Side-chain replacements in a minibinder against a Bradyrhizobium cold shock protein

A phenylalanine on the target's β-sheet, accompanied by other aromatic rings and bordered by charged and polar residues, marked the binding site. The target was a CspA family cold shock protein from Bradyrhizobium, and the binder was a helical miniprotein of 91 residues.

Target sequence: MLEGTIKTYHGDRAFGFIRPDSGDTDVFFHLKSFSPGVTPEAGTRVCFNLAPDQRSGKRQAVSVRVVANVHSAPVLTRYVRSPRLPR

Starting binder: HKRMMVRMLFRRMARDIEPIIDEIVDSAKGNENVGFEQLENVIDAMLDLAPEEVREDVKRKAEEKLPEWKEEVRRKIEARKAAKQQQNNNQ

Co-folded model of the target and the binder:
């Protein structure tokens, strides 16, 4: 299971790219490989697997889901200058 | 009218791919084979948007254009490599 950050998402075409934490080349993903009912957004932390297509060798992310990111939640609670603190 | 739909869908696909080529080149980080793979993934995603009855015909048109798109990806990757080499030599 790899981790990364959504770099871009093209909602009108249902695909985007993930920047992996490893610093390797960015990874293509399609919306169909994303958790059902979740809309990808640039900047979102995700976990995923790589699945090279054996017929074409095309690399893409599969089983992409938003990381329940513990360190992101604590940072939000420390943001005292926000005019809208949702918590 | 199927031929007209295929032509219109392919023209839309080609229009949409051109601005994405720069994103593909950036994402490939100098690896031409990664760039070619990402280009093909983008094409496949756009083909999924086409109605099933015309999808294979639109795919054939994309395959005819694919060499030109791949050459553009390759050329831009090489240009970025040359620019990075120039930057390093100007220390």
């Amino acid at each position: 299971m790899l981790e990364g950050t959504i770099k871009t998402y093209h909602g009108d075409r249902a695909f985007g790219f993930i920047r992996p934490d490893s610093g390797d080349t960015d990874v293509f993903f399609h919306l169909k490989s994303f958790s059902p009912g979740v809309t990808p957004e640039a900047g979102t932390r995700v976990c995923f697997n790589l699945a090279p297509d054996q017929r074409s060798g095309k690399r893409q992310a599969v089983s992409v889901r938003v990381v329940a990111n513990v360190h992101s939640a604590p940072v939000l609670t420390r943001y005292v200058r926000s005019p809208r603190l949702p918590r | 009218h199927k031929r007209m739909m295929v032509r219109m869908l392919f023209r839309r696909m080609a229009r949409d791919i051109e601005p994405i080529i720069d994103e593909i080149v950036d994402s490939a980080k100098g690896n031409e084979n990664v760039g070619f793979e990402q280009l093909e993934n983008v094409i496949d995603a756009m083909l999924d948007l086409a109605p099933e009855e015309v999808r294979e015909d639109v795919k054939r048109k994309a395959e005819e254009k694919l060499p030109e798109w791949k050459e553009e990806v390759r050329r831009k990757i090489e240009a970025r490599k040359a620019a990075k080499q120039q930057q390093n030599n100007n220390q």

Helices 1 and 2 of the binder lay across this residue, target Phe17, and its neighbours Phe15 and Phe28. All complexes were modelled, and all binding outcomes were predicted from them rather than measured. Each step was compared with the parent sequence, meaning the best design up to that point.

Step 1. Relative to the parent sequence, Q38L was predicted to favor complex formation. In binder helix 2, Gln38 had rested on target Phe17 and hydrogen-bonded to the backbone of target Asp26. Leucine gave up that bond but touched target Phe28 as well as Phe17, and binder Val42 also reached Phe17. A nonpolar side chain of this shape probably suited the aromatic surface better than an amide. The replacement was carried forward.

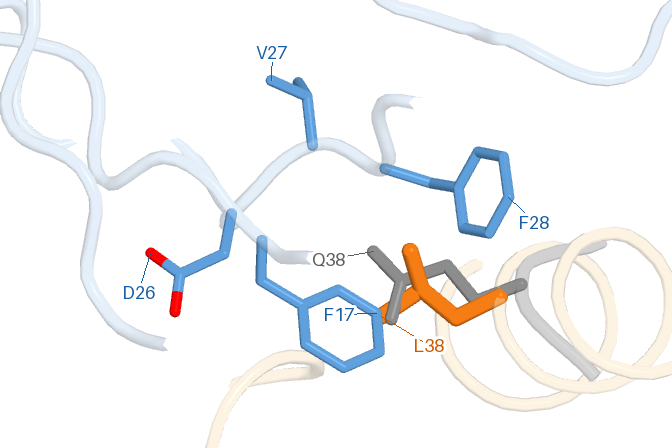
Q38L is shown with the old side chain in gray, the new one in orange, and target Phe17, Asp26, Val27 and Phe28 in blue. Throughout, dashed lines are the polar contacts of just the one model drawn; a bond that most other predictions lack is treated as absent in the text.

Step 2. With I24L and V73L, the binder was predicted to bind more tightly. In helix 1, Ile24 had only grazed target Phe17, whereas leucine settled against the ring. Position 73, in helix 3, made no lasting target contact with either side chain. Better coverage of Phe17 was a plausible cause, although an effect of Leu73 within the binder could not be excluded. Both replacements were kept.

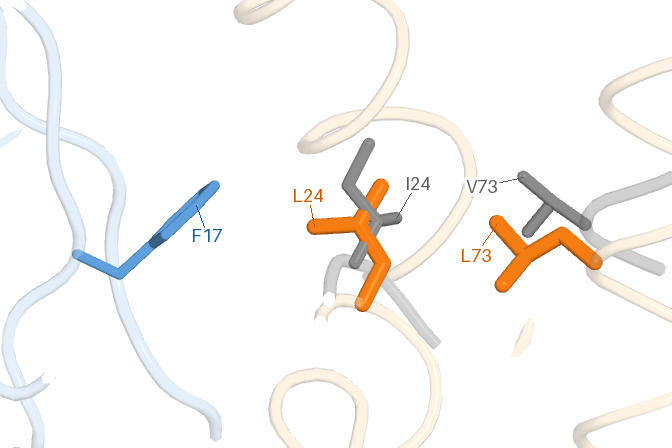
I24L and V73L are shown with target Phe17.

Step 3. The A28S replacement was predicted to make little difference. Alanine and serine at this helix 1 position both merely brushed target Thr25, so the added hydroxyl found no partner on the target. Binder Asp16 stopped packing against target Arg13 at no evident cost. The parent sequence was retained.

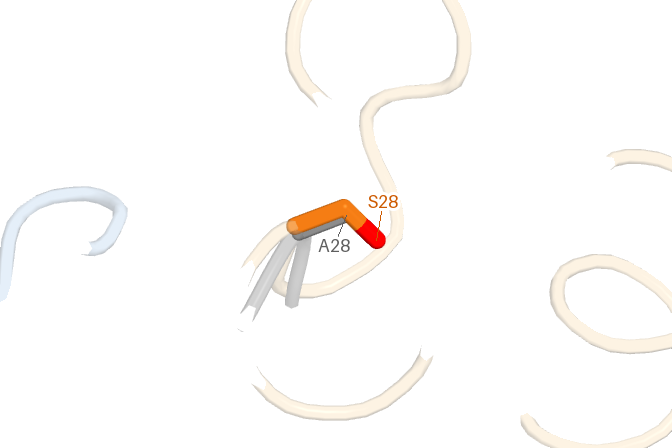
A28S is shown with no target residue near enough to be drawn.

Step 4. Relative to the parent sequence, E23D with L49K was predicted to strongly disfavor complex formation. Glu23 in binder helix 1 had hydrogen-bonded to target Thr8 and His10 while lying against Thr8 and Phe17. Aspartate, equally charged but one methylene shorter, made only glancing contacts. In helix 2, Lys49 met target Arg13 as leucine had. Lost reach at position 23 was therefore the likelier cause, and neither replacement was kept.

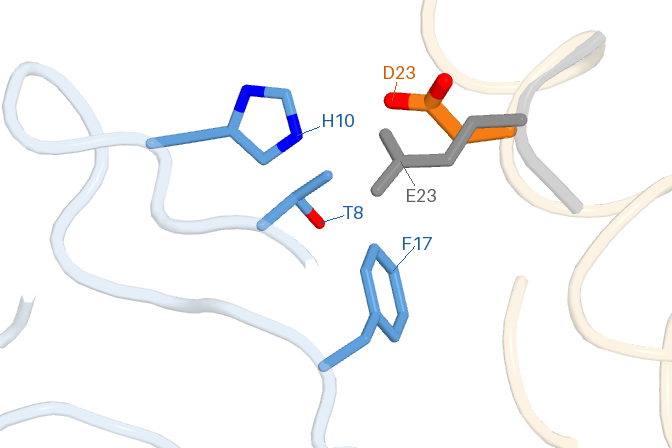
E23D is shown with target Thr8, His10 and Phe17.

Step 5. With V34Q, the binder was expected to bind about as tightly as before. Glutamine in helix 2 preserved valine's contact with target Thr25 and added a hydrogen bond to it. Nearby, binder Lys29 gained a salt bridge to target Asp26 but lost its bond to the backbone of target Gly23. The new polar contacts may have done little more than replace bonds to water. The parent sequence stood.

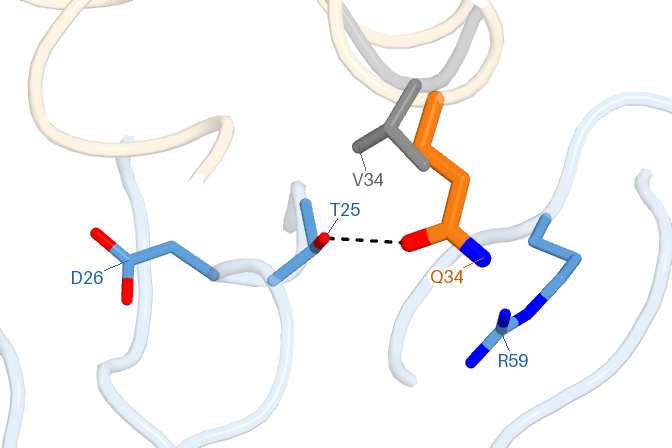
V34Q is shown with target Thr25, Asp26 and Arg59.

Step 6. The D26T and N31K pair had essentially no predicted effect. Binder Asp26, in helix 1, had formed a salt bridge with target Lys7 while sitting near the like charge of target Asp26. Threonine removed that repulsion and bonded to Lys7 without a charge of its own. In the binder's loop, Lys31 paired with target Asp24, where asparagine had only skimmed target Thr25. Gains and losses may have cancelled, and the pair was not adopted.

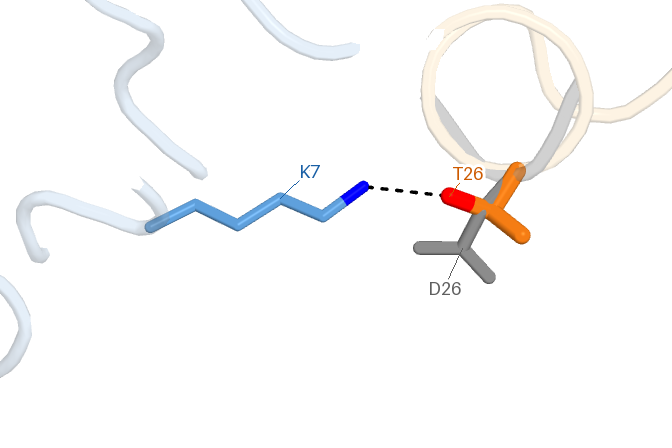
D26T is shown with target Lys7.

Step 7. Compared with the parent sequence, L38I with D44L made predicted complex formation much less favorable. Binder Leu38 by now touched target Phe17, Val27 and Phe28, and the β-branched isoleucine missed Val27. Further along helix 2, Leu44 exchanged aspartate's salt bridge to target Lys58 for contact with target Ser56. Binder Glu37 also let go of target Arg59. Altered shape, lost charge pairing or both could have been responsible, and the replacements were discarded.

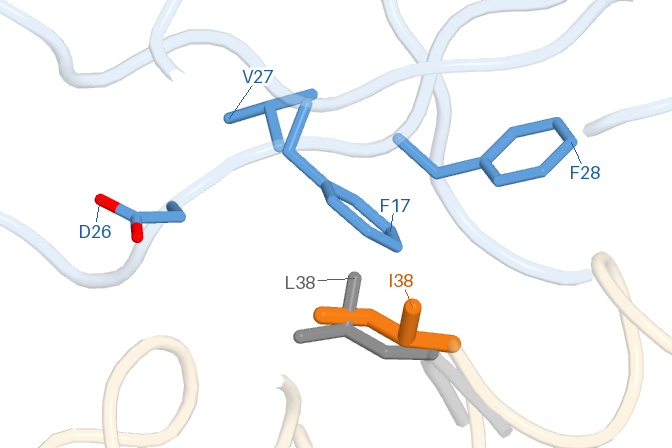
L38I is shown with target Phe17, Asp26, Val27 and Phe28.

Step 8. With E23T, the binder was predicted to bind less tightly. Threonine still lay against target Phe17 but lacked glutamate's hydrogen bonds to target Thr8 and His10. New packing elsewhere, including binder Ile20 against His10, did not compensate. This single replacement supported the inference from step 4 that position 23 needed a polar group on a long side chain. Glu23 was retained.

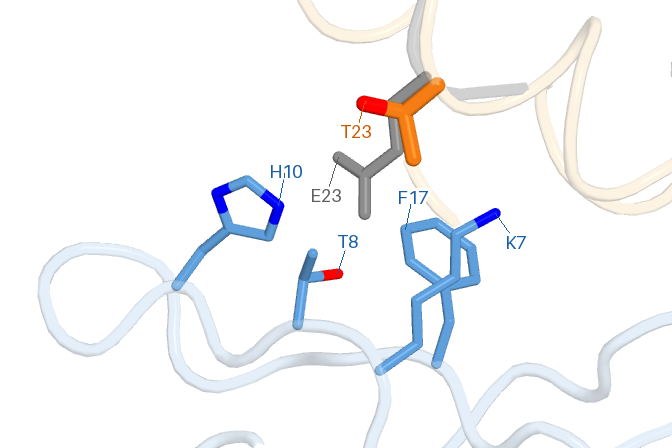
E23T is shown with target Lys7, Thr8, His10 and Phe17.

Step 9. The E37P replacement was predicted to hurt considerably. Binder Glu37 had lain along target Lys58 and Arg59 and hydrogen-bonded to the Arg59 backbone, whereas proline touched only target Gly57 and Lys58. Binder Leu38 and Val42 also lost contact with target Val27 and Phe17, respectively. Proline lacks a backbone amide hydrogen, so it may have disturbed helix 2 besides removing the bond to the target. It was not kept.

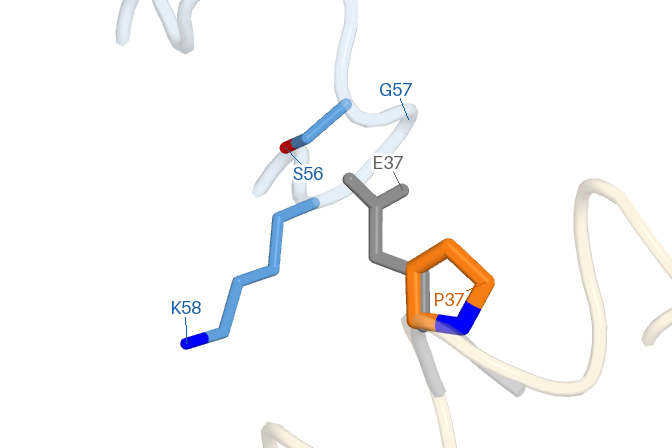
E37P is shown with target Ser56, Gly57 and Lys58, the old binder being laid onto the new pose.

Step 10. Relative to the parent sequence, L38Q, N41L and Q86A together were predicted to disfavor complex formation. Binder Gln38 regained its bond to the backbone of target Asp26 but left target Val27 and Phe28. In helix 2, Leu41 kept asparagine's packing but could not reproduce its hydrogen bonds to target Gln60 and the Arg59 backbone. Position 86, in helix 3, had no persistent target contact. Reversing step 1 probably contributed to the decline, and the set was dropped.

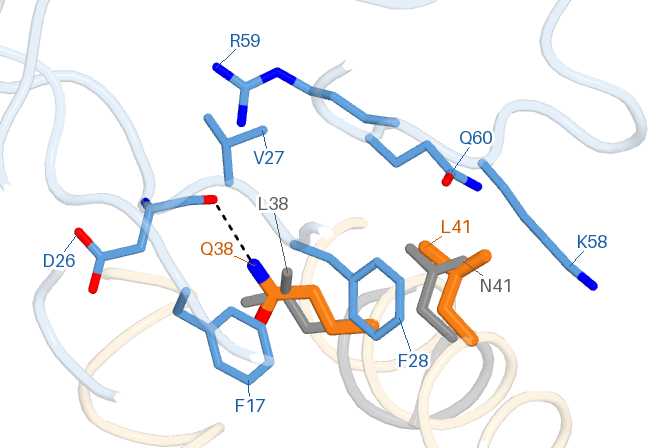
N41L and L38Q are shown with target residues including Phe17, Phe28, Arg59 and Gln60.

Step 11. With H1S, A28S and Q86A, the binder was computed to bind more tightly. Neither the N-terminal position nor position 86 engaged the target steadily before or after, and Ser28, like alanine, only grazed target Thr25. Binder Asp16 lost packing against target Arg13 and came near the like charge of target Asp12. These contacts did not explain the gain, and A28S alone had been neutral. All three replacements were carried forward.

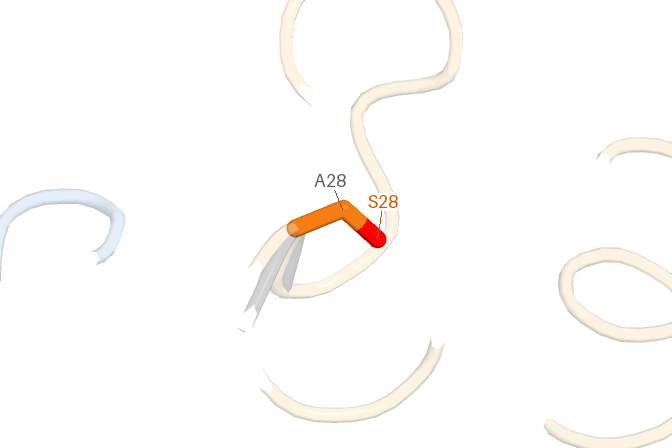
A28S is shown with no target residue within drawing distance.

Step 12. The combination of R12K, L24F and V42F was predicted to hurt substantially. In binder helix 1, Lys12 lost arginine's faint contact with target Arg13, and Phe24 met target Phe17 as leucine had. In helix 2, Phe42 kept valine's contacts with target Phe15 and Phe28 but missed Phe17. The binder shifted, and the backbone hydrogen bond between its Ser27 and target Asp26 broke. The larger rings may not have fitted the original arrangement. None of the replacements was kept.

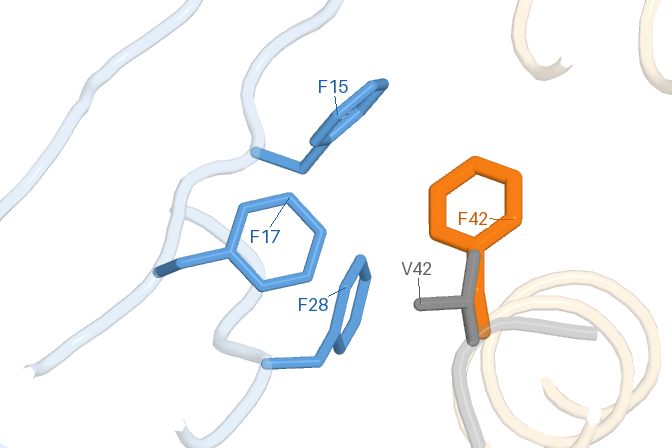
V42F is shown with target Phe15, Phe17 and Phe28, the old binder being laid onto the new pose.

Step 13. Against the parent sequence, E40D with D48N was expected to disfavor complex formation. In binder helix 2, Glu40 had leaned on target Lys58, and Asp48 had formed a salt bridge with target Arg55. Neither the shorter Asp40 nor the neutral Asn48 held a target contact. This basic edge of the site may have required reach, negative charge or both. The parent sequence was unchanged.

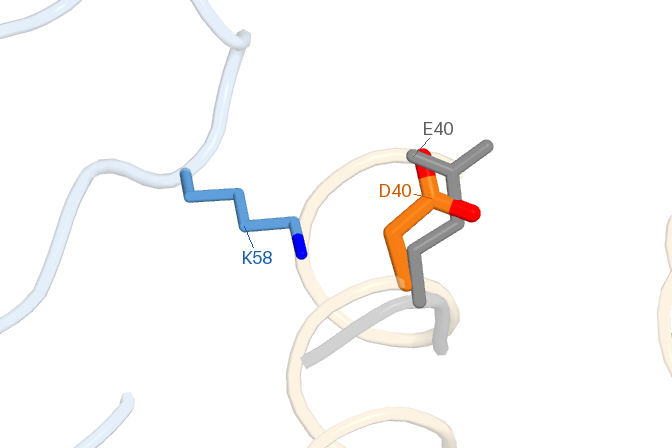
E40D is shown with target Lys58.

Step 14. With L38N and A45V, the binder was predicted to bind far less tightly. Asn38 kept target Phe17 but lost Val27 and Phe28, again placing an amide on a nonpolar surface. Also in helix 2, Val45 retained alanine's contact with target Phe28 but traded Phe15 for Arg13 and His30. Binder Ser27 lost side-chain hydrogen bonds with target Lys7 and Asp26. Polarity at position 38 and bulk at position 45 were both plausible causes, and the pair was rejected.

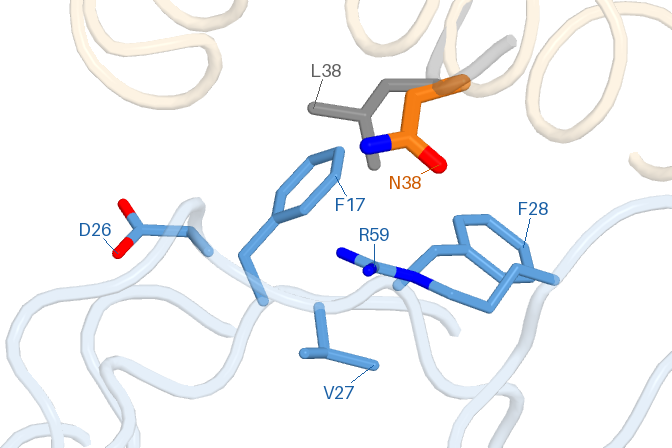
L38N is shown with target Phe17, Asp26, Val27, Phe28 and Arg59.

Step 15. The S28L replacement was predicted to hurt greatly. Leucine made no more than serine's marginal contact with target Thr25, while binder Asp26 lost its salt bridges to target Lys7 and Arg19. Since alanine and serine were both tolerated, the larger side chain may have unsettled the end of helix 1, although its own target contacts offered no explanation. Ser28 was retained.

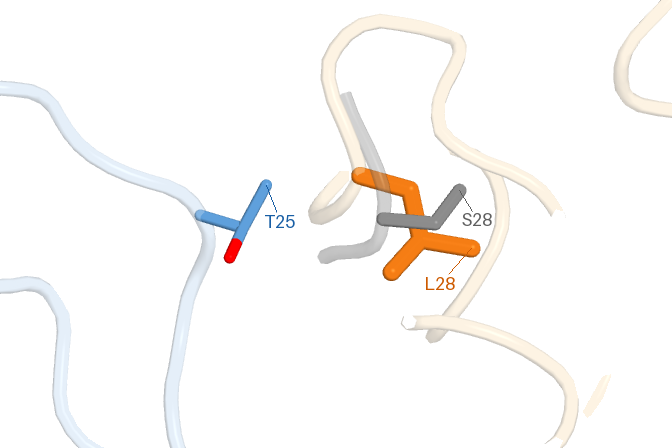
S28L is shown with target Thr25.

Step 16. Relative to the parent sequence, R11K, N41L and L49S were computed to disfavor complex formation. Position 11, in helix 1, made no sustained target contact either way. Binder Leu41 still touched target Phe28 and Lys58 but lost asparagine's interactions with Arg59 and Gln60, and binder Glu37 also released Arg59. Ser49 scarcely reached target Arg13, against which leucine had rested. Losses at either position 41 or 49 could have accounted for the result. The set was not adopted.

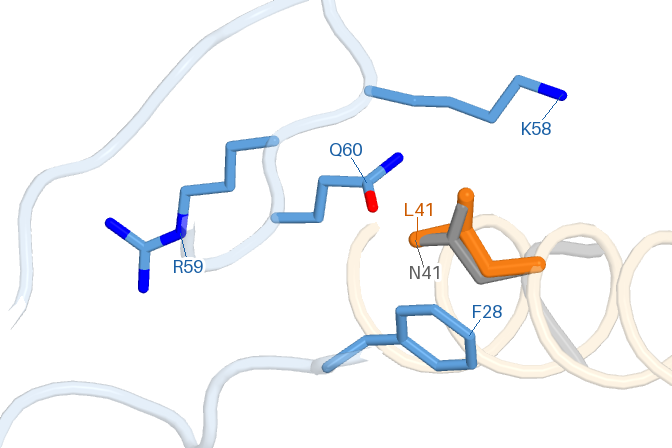
N41L is shown with target Phe28, Lys58, Arg59 and Gln60.

Step 17. With V34L and E37D, the binder was predicted to bind less tightly. Leu34 touched target Thr25 as valine had, but Asp37 lost glutamate's hold on target Lys58 and Arg59. Because position 34 had already tolerated glutamine, shortening the side chain at position 37 was the more probable cause. Neither replacement was kept.

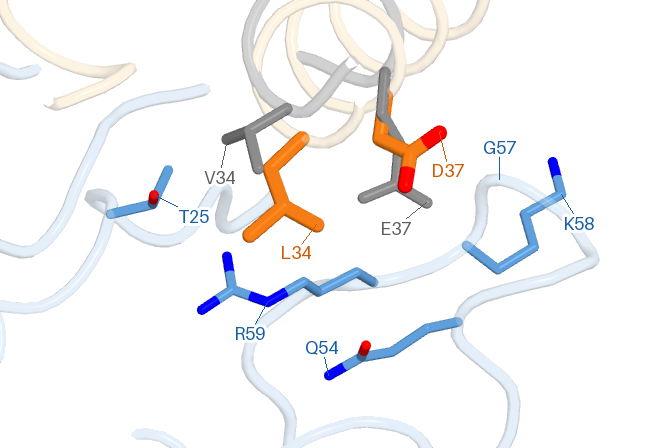
E37D and V34L are shown with target Thr25, Gln54, Gly57, Lys58 and Arg59.

Step 18. Together, L24K, K29R and E40D were predicted to hurt severely. In the parent sequence, Leu24 had covered target Phe17, the loop residue Lys29 had contacted target Gly23 and Thr25, and Glu40 had touched target Lys58. The variant could not be placed reliably on the target, so its contacts were unknown. Putting a charge against Phe17 was one possible cause, but no replacement could be singled out. All were discarded.

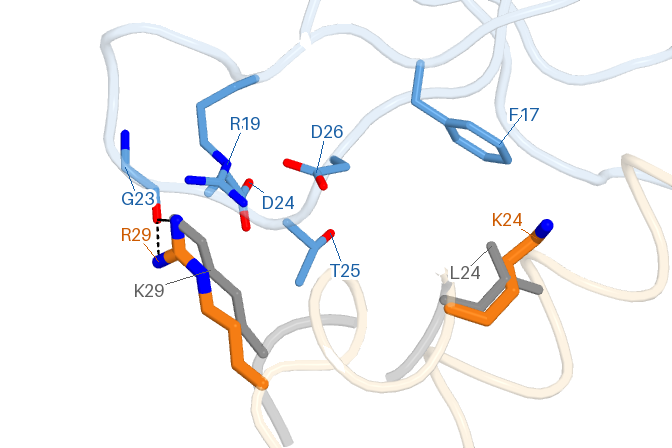
K29R and L24K are shown with target residues including Phe17, Arg19, Gly23 and Thr25.

The best design overall came from step 11 and carried H1S, I24L, A28S, Q38L, V73L and Q86A. It was predicted to bind far better than the starting binder, and its interface was modelled with confidence.

Final binder: SKRMMVRMLFRRMARDIEPIIDELVDSSKGNENVGFELLENVIDAMLDLAPEEVREDVKRKAEEKLPEWKEELRRKIEARKAAKQAQNNNQ

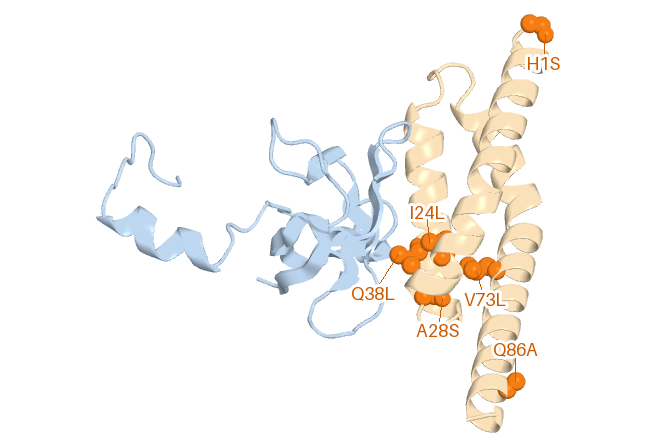
The whole final complex is shown with the target in pale blue, the binder in pale orange, and side chains that differ from the start as orange spheres.

The predictions favored a binder that covered target Phe15, Phe17 and Phe28 with small or medium aliphatic side chains, here Ile20, Leu24, Leu38, Val42 and Ala45. The evidence was most direct for Leu38, which improved predicted binding on its own. Around this patch, they favored polar groups able to reach their partners, particularly binder Glu23 for target Thr8 and His10, and binder Glu37 for target Lys58 and Arg59. Combined replacements also suggested keeping binder Asn41 for its hydrogen bonds to target Arg59 and Gln60, and acidic residues at binder positions 40, 44 and 48 facing target Lys58 and Arg55. Binder position 28 was best kept small.

Single replacements in the binder argued against threonine at position 23, leucine at 28 and proline at 37. Less certainly, because they were tested only in combinations, the predictions disfavored shortening interface glutamates to aspartate, neutralizing Asp44 or Asp48, and placing added bulk or charge against the target's phenylalanines. Extra polar contacts with the target loop around Asp24 and Thr25 brought no predicted net gain.